Fitting a Minibinder to a DUF3168 Protein

A surface built from small nonpolar side chains, prolines and exposed backbone poses a chemical problem: a partner must cover the greasy parts without stranding the polar groups among them. The site on this DUF3168 domain-containing protein from Paenibacillaceae was such a surface, and the partner was a 69-residue minibinder. Every structure and binding outcome described here was computed, and none was measured.

Target sequence: MIDYAAIRSAIVRPLSVALGIPVIMGDQTGKMPPYPFVTYKMTSPYLAPAHGVEDVENVDGGIRRTQEKQVEVVFSFTVHSRDADDAYQRCYALIEYFDFTGRDTLRGAGITVVEITNAQNRDVFLTVEYERRVGCDVRFRVVARSEMDEQFIEKTEIERS

Starting design: DEDEDFEFDWENYDGNSPMAKIFLKRFKKNRKELSNEEAKEMLYFIREEWEDDDEMQALLDLLLEAADQ

Backbone model:
Amino acid sequence: MIDYAAIRSAIVRPLSVALGIPVIMGDQTGKMPPYPFVTYKMTSPYLAPAHGVEDVENVDGGIRRTQEKQVEVVFSFTVHSRDADDAYQRCYALIEYFDFTGRDTLRGAGITVVEITNAQNRDVFLTVEYERRVGCDVRFRVVARSEMDEQFIEKTEIERS
Amino acid sequence: DEDEDFEFDWENYDGNSPMAKIFLKRFKKNRKELSNEEAKEMLYFIREEWEDDDEMQALLDLLLEAADQ
Repeated sequence: MIDYAAIRSAIVRPLSVALGIPVIMGDQTGKMPPYPFVTYKMTSPYLAPAHGVEDVENVDGGIRRTQEKQVEVVFSFTVHSRDADDAYQRCYALIEYFDFTGRDTLRGAGITVVEITNAQNRDVFLTVEYERRVGCDVRFRVVARSEMDEQFIEKTEIERS
Repeated sequence: DEDEDFEFDWENYDGNSPMAKIFLKRFKKNRKELSNEEAKEMLYFIREEWEDDDEMQALLDLLLEAADQ
């Protein structure tokens, strides 16, 4: 099972530091930070391998089954700014982070950058002005690990909760 | 002191966290284009992301205090 919260945190927190601006989830309701800031959306997982590696080990009173597989996820990042040139410049800084300066940090968290799209204009007209938006999509490869414990009970007693 | 974070010593931050040093350098550039209120709001958003890192929290608290001056 993919721990999406852990993957999200491992990507977003270091990016926010590297850019020096907030990086927040784009589909939340609530107050937005002042410009400039980055929003992101995480799309559905993209399973790269058809099957994973399963291991079984003995644990106290039963077995532990572990599955490990590589999956790919895509994040859509959008830089929001009052100024179009600033939005492009910060989007290119984001791309440079994932393409080069941030790779060791991500690798330490088990995350590999597979592909980065070119910067794209995503401007939106709001009530009285344009919000300048430039974004890109980044595909990551992540190792997903899941565990399941099965207890051996001699008389097949099951605790009811 | 007009656009500075009110006596914050950008050049002599003595923390040892590499992340805090990177953030400080980047935020210094961003700060020049923000009002104090905008800087505070931005710092609060970033502070929430780093709630489990004592050195980052300490830096962010110092920056927030300077912005309140």

In the starting model, the binder's first helix lay against target residues Val17 to Gly20. Its second helix reached from target Arg13, across Ile21 and Pro22, to the loop running from Lys31 to Pro34. Each trial edited the best design so far, called the parent sequence.

In the first trial, Phe27Asn + Glu49Gln made for a much worse predicted binder. In the parent, Phe27 of the first helix only grazed target Gly20, while Glu49 of the second lay against target Arg13 and formed a backbone hydrogen bond to it. The variant could not be placed reliably, and neither edit could be blamed separately.

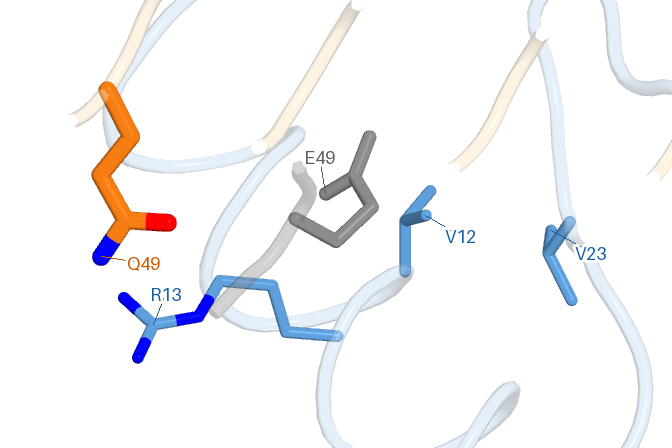
Glu49Gln is overlaid on the parent's pose near target Val12, Arg13 and Val23, with the old side chain gray, the new one orange and target residues blue. Dashes in these pictures mark polar contacts in a single prediction; the text goes by what most predictions agree on, which may be fewer bonds.

Glu49Leu was predicted to favor binding. Leucine kept both the packing and the backbone hydrogen bond with target Arg13, and it also reached Val12. Glutamate had made no salt bridge there, so a nonpolar side chain probably suited the spot better. This variant became the parent sequence.

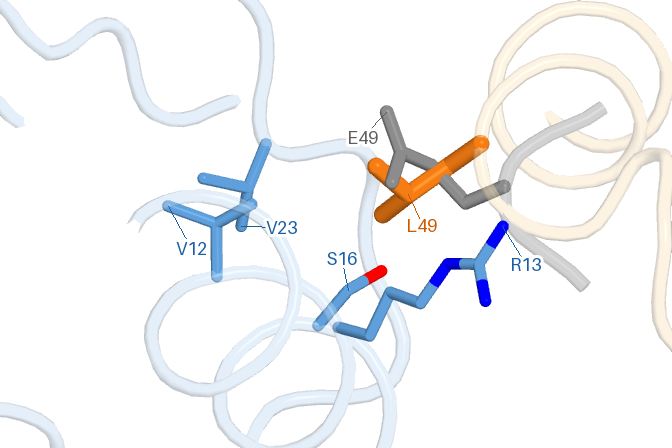
Glu49Leu is shown with target Val12, Arg13, Ser16 and Val23.

Met42Ser was computed to be roughly neutral. Methionine, in the second helix, had touched target Ile21 and Pro22, whereas serine reached only Pro22. The Ile21 contact apparently contributed little, and the parent was retained.

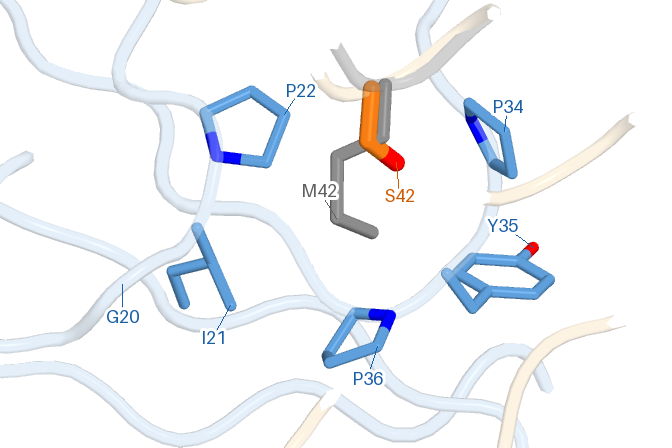
Met42Ser is shown with target Gly20 to Pro22 and Pro34 to Pro36.

With Phe45Glu, the modelled association deteriorated sharply. The ring of Phe45, also in the second helix, had spanned target Pro22, Lys31, Met32 and Pro33, but glutamate met only the prolines. Shrinking this contact and putting a charge against nonpolar rings were both likely costs.

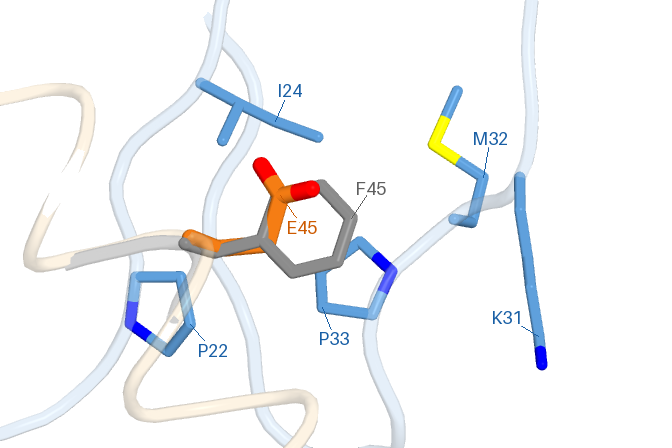
Phe45Glu is shown with target Pro22, Ile24 and Lys31 to Pro33.

Swapped into the parent, Glu38Arg impaired predicted binding. Either residue, early in the second helix, rested on target Pro34, but the variant lost the salt bridge between binder Glu41 and target Lys31. The added positive charge may have disturbed that nearby pair.

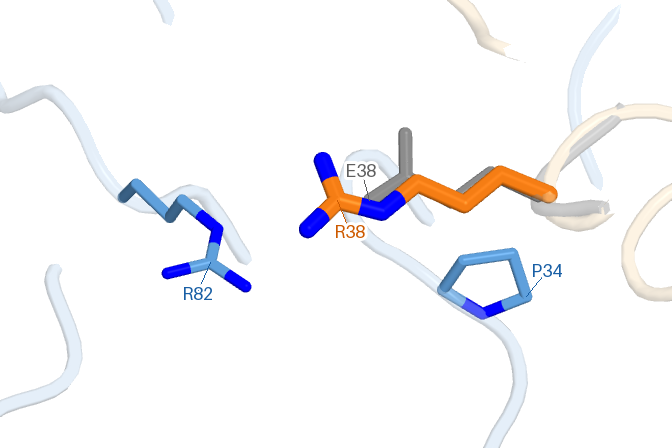
Glu38Arg is shown with target Pro34 and Arg82.

Met42Phe was predicted to be strongly detrimental. Where methionine had lain on target Ile21 and Pro22, no dependable arrangement emerged for phenylalanine. The contacts therefore offered no explanation.

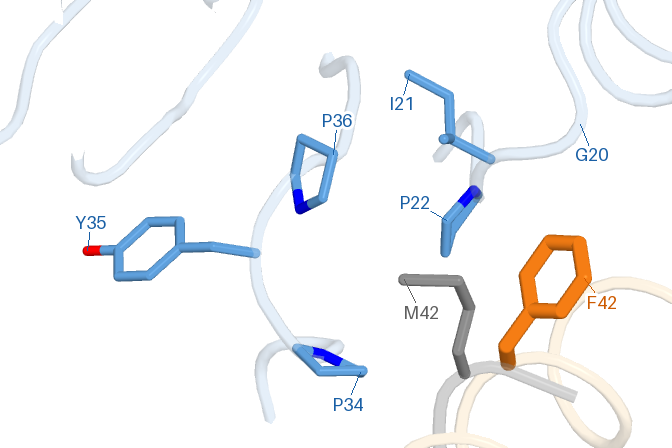
Met42Phe is shown with target Gly20 to Pro22 and Pro34 to Pro36.

Ile22Val + Phe23Pro gave a far poorer binder in the calculation. Both original residues had covered target Val17 from the first helix, and Phe23 also met Gly20. The variant found no convincing position. Proline lacks an amide hydrogen and may have disrupted the helix, although the shorter valine could also have contributed.

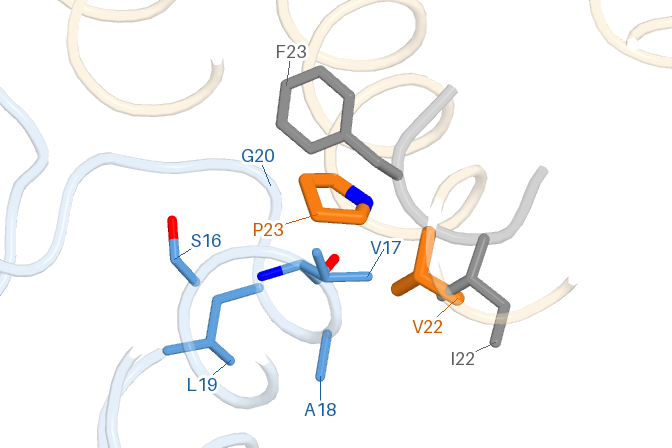
Ile22Val + Phe23Pro is overlaid on the parent's pose beside target Ser16 to Gly20.

Phe45Val + Leu49Phe was highly unfavorable for predicted binding. Valine retained only target Pro22, giving up the Lys31 to Pro33 loop. Phe49 kept Val12 and the backbone hydrogen bond to Arg13, but traded packing on Arg13 for Val23 and Ile24. Uncovering the loop was a plausible cause, though the two effects were not separable.

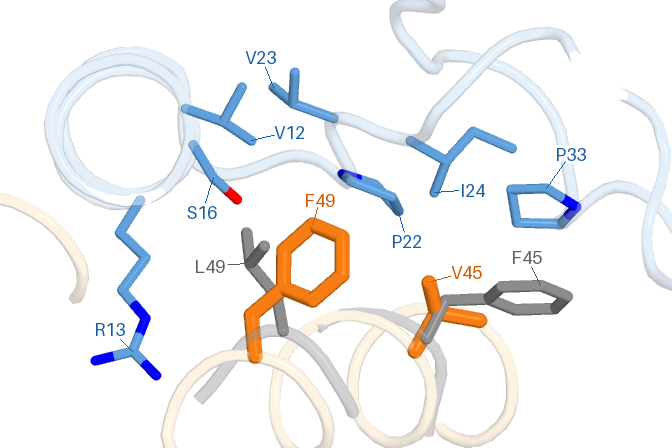
Phe45Val + Leu49Phe is shown with target Val12, Arg13, Ser16, Pro22 to Ile24 and Pro33.

With Glu38Gln, the computed association seemed to hold. Glutamine lay on target Pro34 as glutamate had, suggesting that this contact did not need a negative charge. The parent stayed in place.

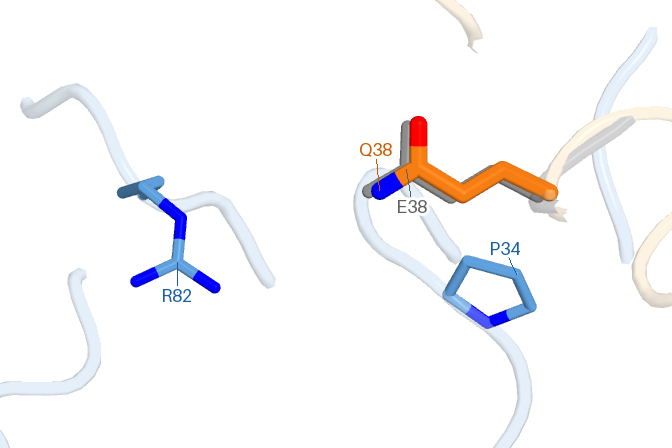
Glu38Gln is shown with target Pro34 and Arg82.

Glu38Met likewise left predicted binding about the same and was not adopted. Methionine also rested on target Pro34, so a greasier side chain evidently added little.

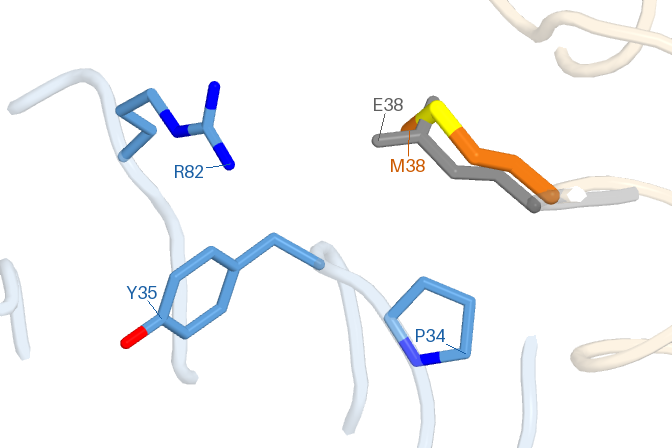
Glu38Met is shown with target Pro34, Tyr35 and Arg82.

Phe45Ile was predicted to be detrimental. Isoleucine preserved the contacts with target Pro22 and Pro33 but lost Lys31 and Met32. Nonpolar character alone seemed insufficient without the reach and flat face of the ring.

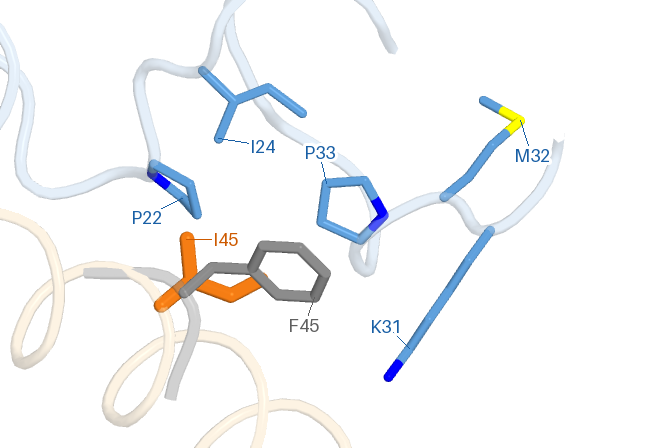
Phe45Ile is shown with target Pro22, Ile24 and Lys31 to Pro33.

Phe45Trp + Trp50Asp made for a much weaker predicted binder, with no trustworthy placement. The pair enlarged the ring facing target Pro22 and the Lys31 to Pro33 loop, and replaced the ring covering Arg13 and Val17 with a short acid. Crowding at the first position or lost cover at the second might have been responsible.

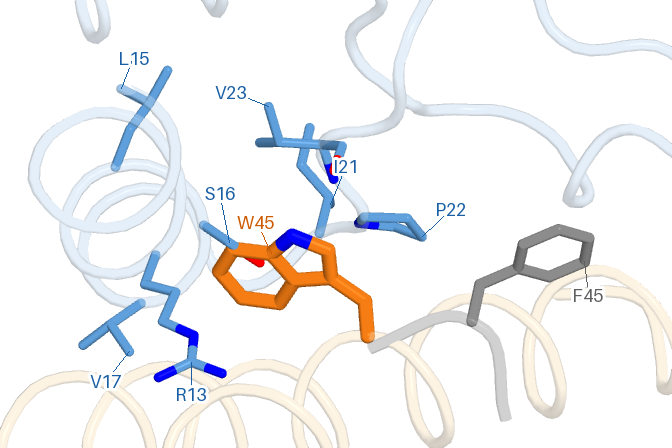
Phe45Trp is overlaid on the parent's pose with target Arg13, Leu15 to Val17 and Ile21 to Val23.

Phe23Tyr + Trp50Phe was also very unfavorable in the prediction. The parent's rings had flanked target Val17, with Phe23 extending to Gly20 and Trp50 to Arg13. Although both replacements were aromatic, the variant could not be positioned with confidence, leaving the cause unresolved.

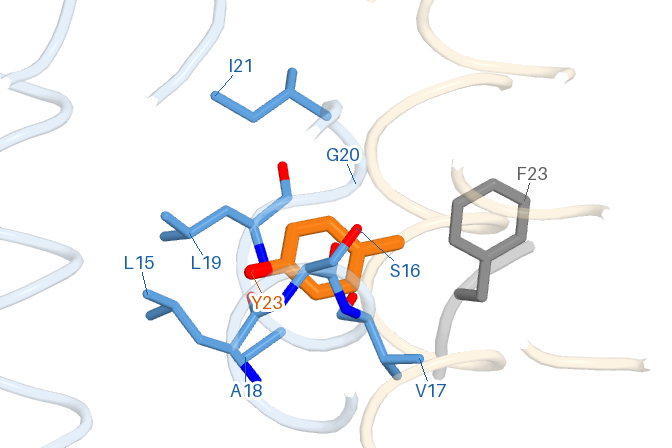
Phe23Tyr is overlaid on the parent's pose beside target Leu15 to Ile21.

With Met42Trp, modelled binding held roughly steady. Tryptophan kept target Ile21 and Pro22, and added packing and hydrogen bonds at Pro34 and Pro36, the bonds going to their backbone. Meanwhile binder Phe45 exchanged target Pro22 for Ile24, and binder Arg26 lost its packing on Leu19. Gains and losses perhaps cancelled, and the parent was kept. Since this larger ring was tolerated, size alone could not explain the Met42Phe result.

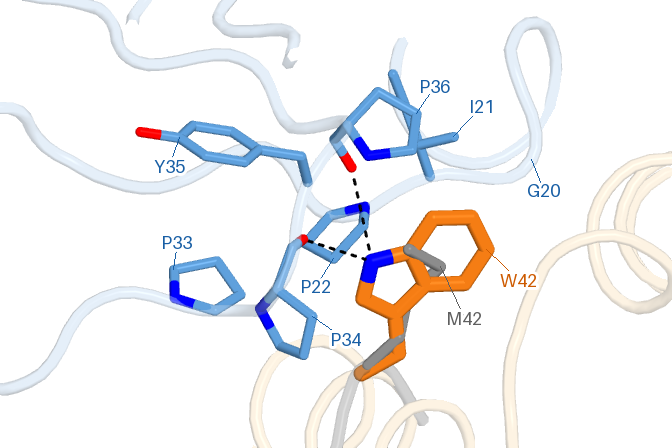
Met42Trp is shown with target Gly20 to Pro22 and Pro33 to Pro36.

Arg26Asn boosted predicted binding. Arginine, in the first helix, had hydrogen-bonded to the backbone of target Ala18 and leaned on Leu19. Asparagine bonded to the backbone of both Val17 and Ala18 and packed against Ala18. A short amide probably suited the exposed carbonyls at this helix end better than a long, flexible side chain. The variant became the parent sequence.

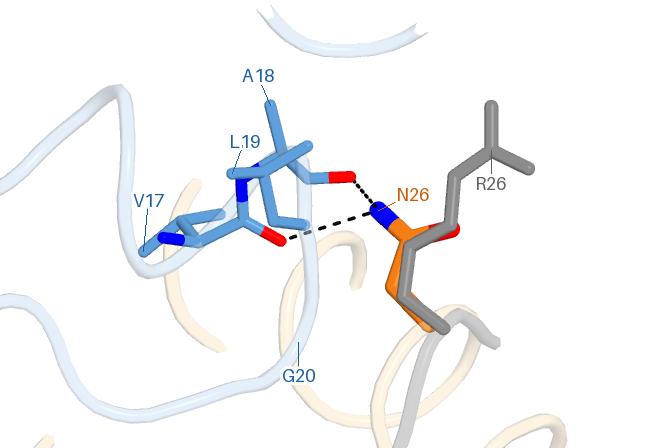
Arg26Asn is shown with target Val17 to Gly20.

Phe45Ala + Leu49Tyr was predicted to harm binding. Alanine touched target Pro22 and Pro33 but not Lys31 or Met32. Tyrosine kept Val12 and the backbone bond to Arg13, shifted its packing from Arg13 to Ser16, and hydrogen-bonded to Ser16 and the Val23 backbone. These additions may have failed to repay the lost ring, but neither edit was tested alone.

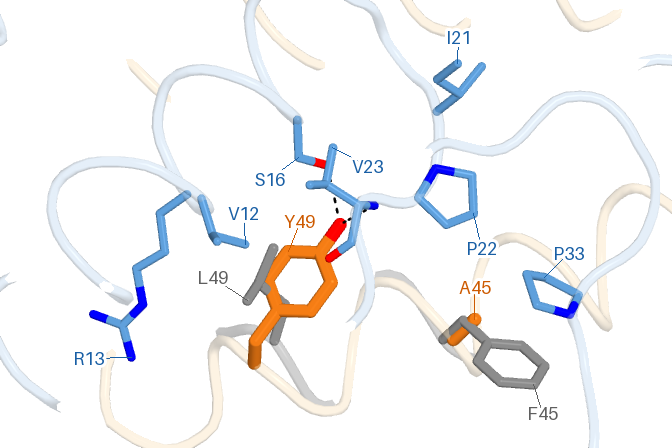
Phe45Ala + Leu49Tyr is shown with target Val12, Arg13, Ser16, Ile21 to Val23 and Pro33.

Arg31Asn + Trp50Phe made for a better predicted binder and was carried forward. Binder Arg31, in the loop after the first helix, had lacked a steady partner, whereas asparagine hydrogen-bonded to the backbone of target Gly20. Neighboring binder Asn30 gave up its own bond to Gly20 and now bonded to target Arg90 through backbone. Phe50 covered target Arg13 and Val17 as tryptophan had. Neither edit could take sole credit, but the tolerance of Phe50 cast suspicion on Phe23Tyr in the earlier pairing, albeit in a different parent.

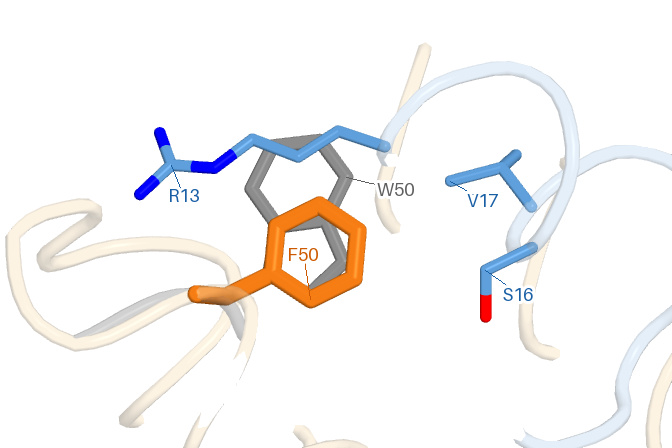
Trp50Phe is shown with target Arg13, Ser16 and Val17.

This last variant was the best overall. It carried Arg26Asn + Arg31Asn + Glu49Leu + Trp50Phe, had a confidently modelled interface, and was predicted to bind far better than the starting design.

Final design: DEDEDFEFDWENYDGNSPMAKIFLKNFKKNNKELSNEEAKEMLYFIRELFEDDDEMQALLDLLLEAADQ

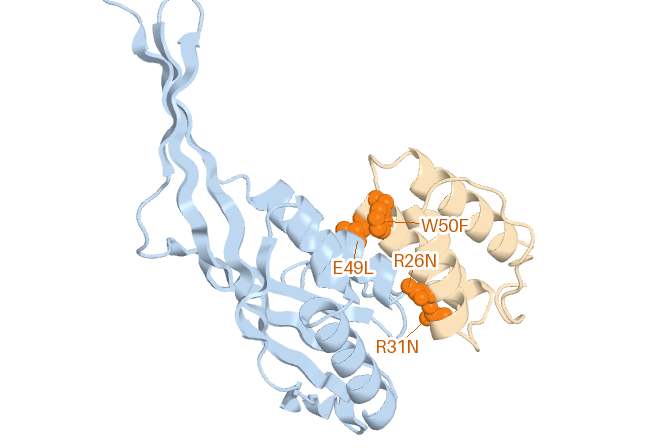
The final complex is shown with the target pale blue, the binder pale orange and the side chains changed from the start as orange spheres.

Taken together, the predictions favored nonpolar cover bordered by short hydrogen-bonding side chains. They favored phenylalanine at binder position 45, spanning target Pro22 and the Lys31 to Pro33 loop, and leucine at 49, against Val12 and Arg13. Binder Ile22, Phe23 and an aromatic residue at 50 covered target Val17, although their separate contributions were not established. Asparagine suited position 26 and, less certainly, position 31, each facing target backbone between Val17 and Gly20. Binder Glu38, Glu41 and Asp52 finally paired with target Arg82, Lys31 and Arg13, respectively, though position 38 had also accepted glutamine or methionine, and position 42 serine or tryptophan. The predictions argued against smaller or charged residues at 45, arginine at 38, phenylalanine at 42 and, on evidence from paired edits only, proline or tyrosine at 23.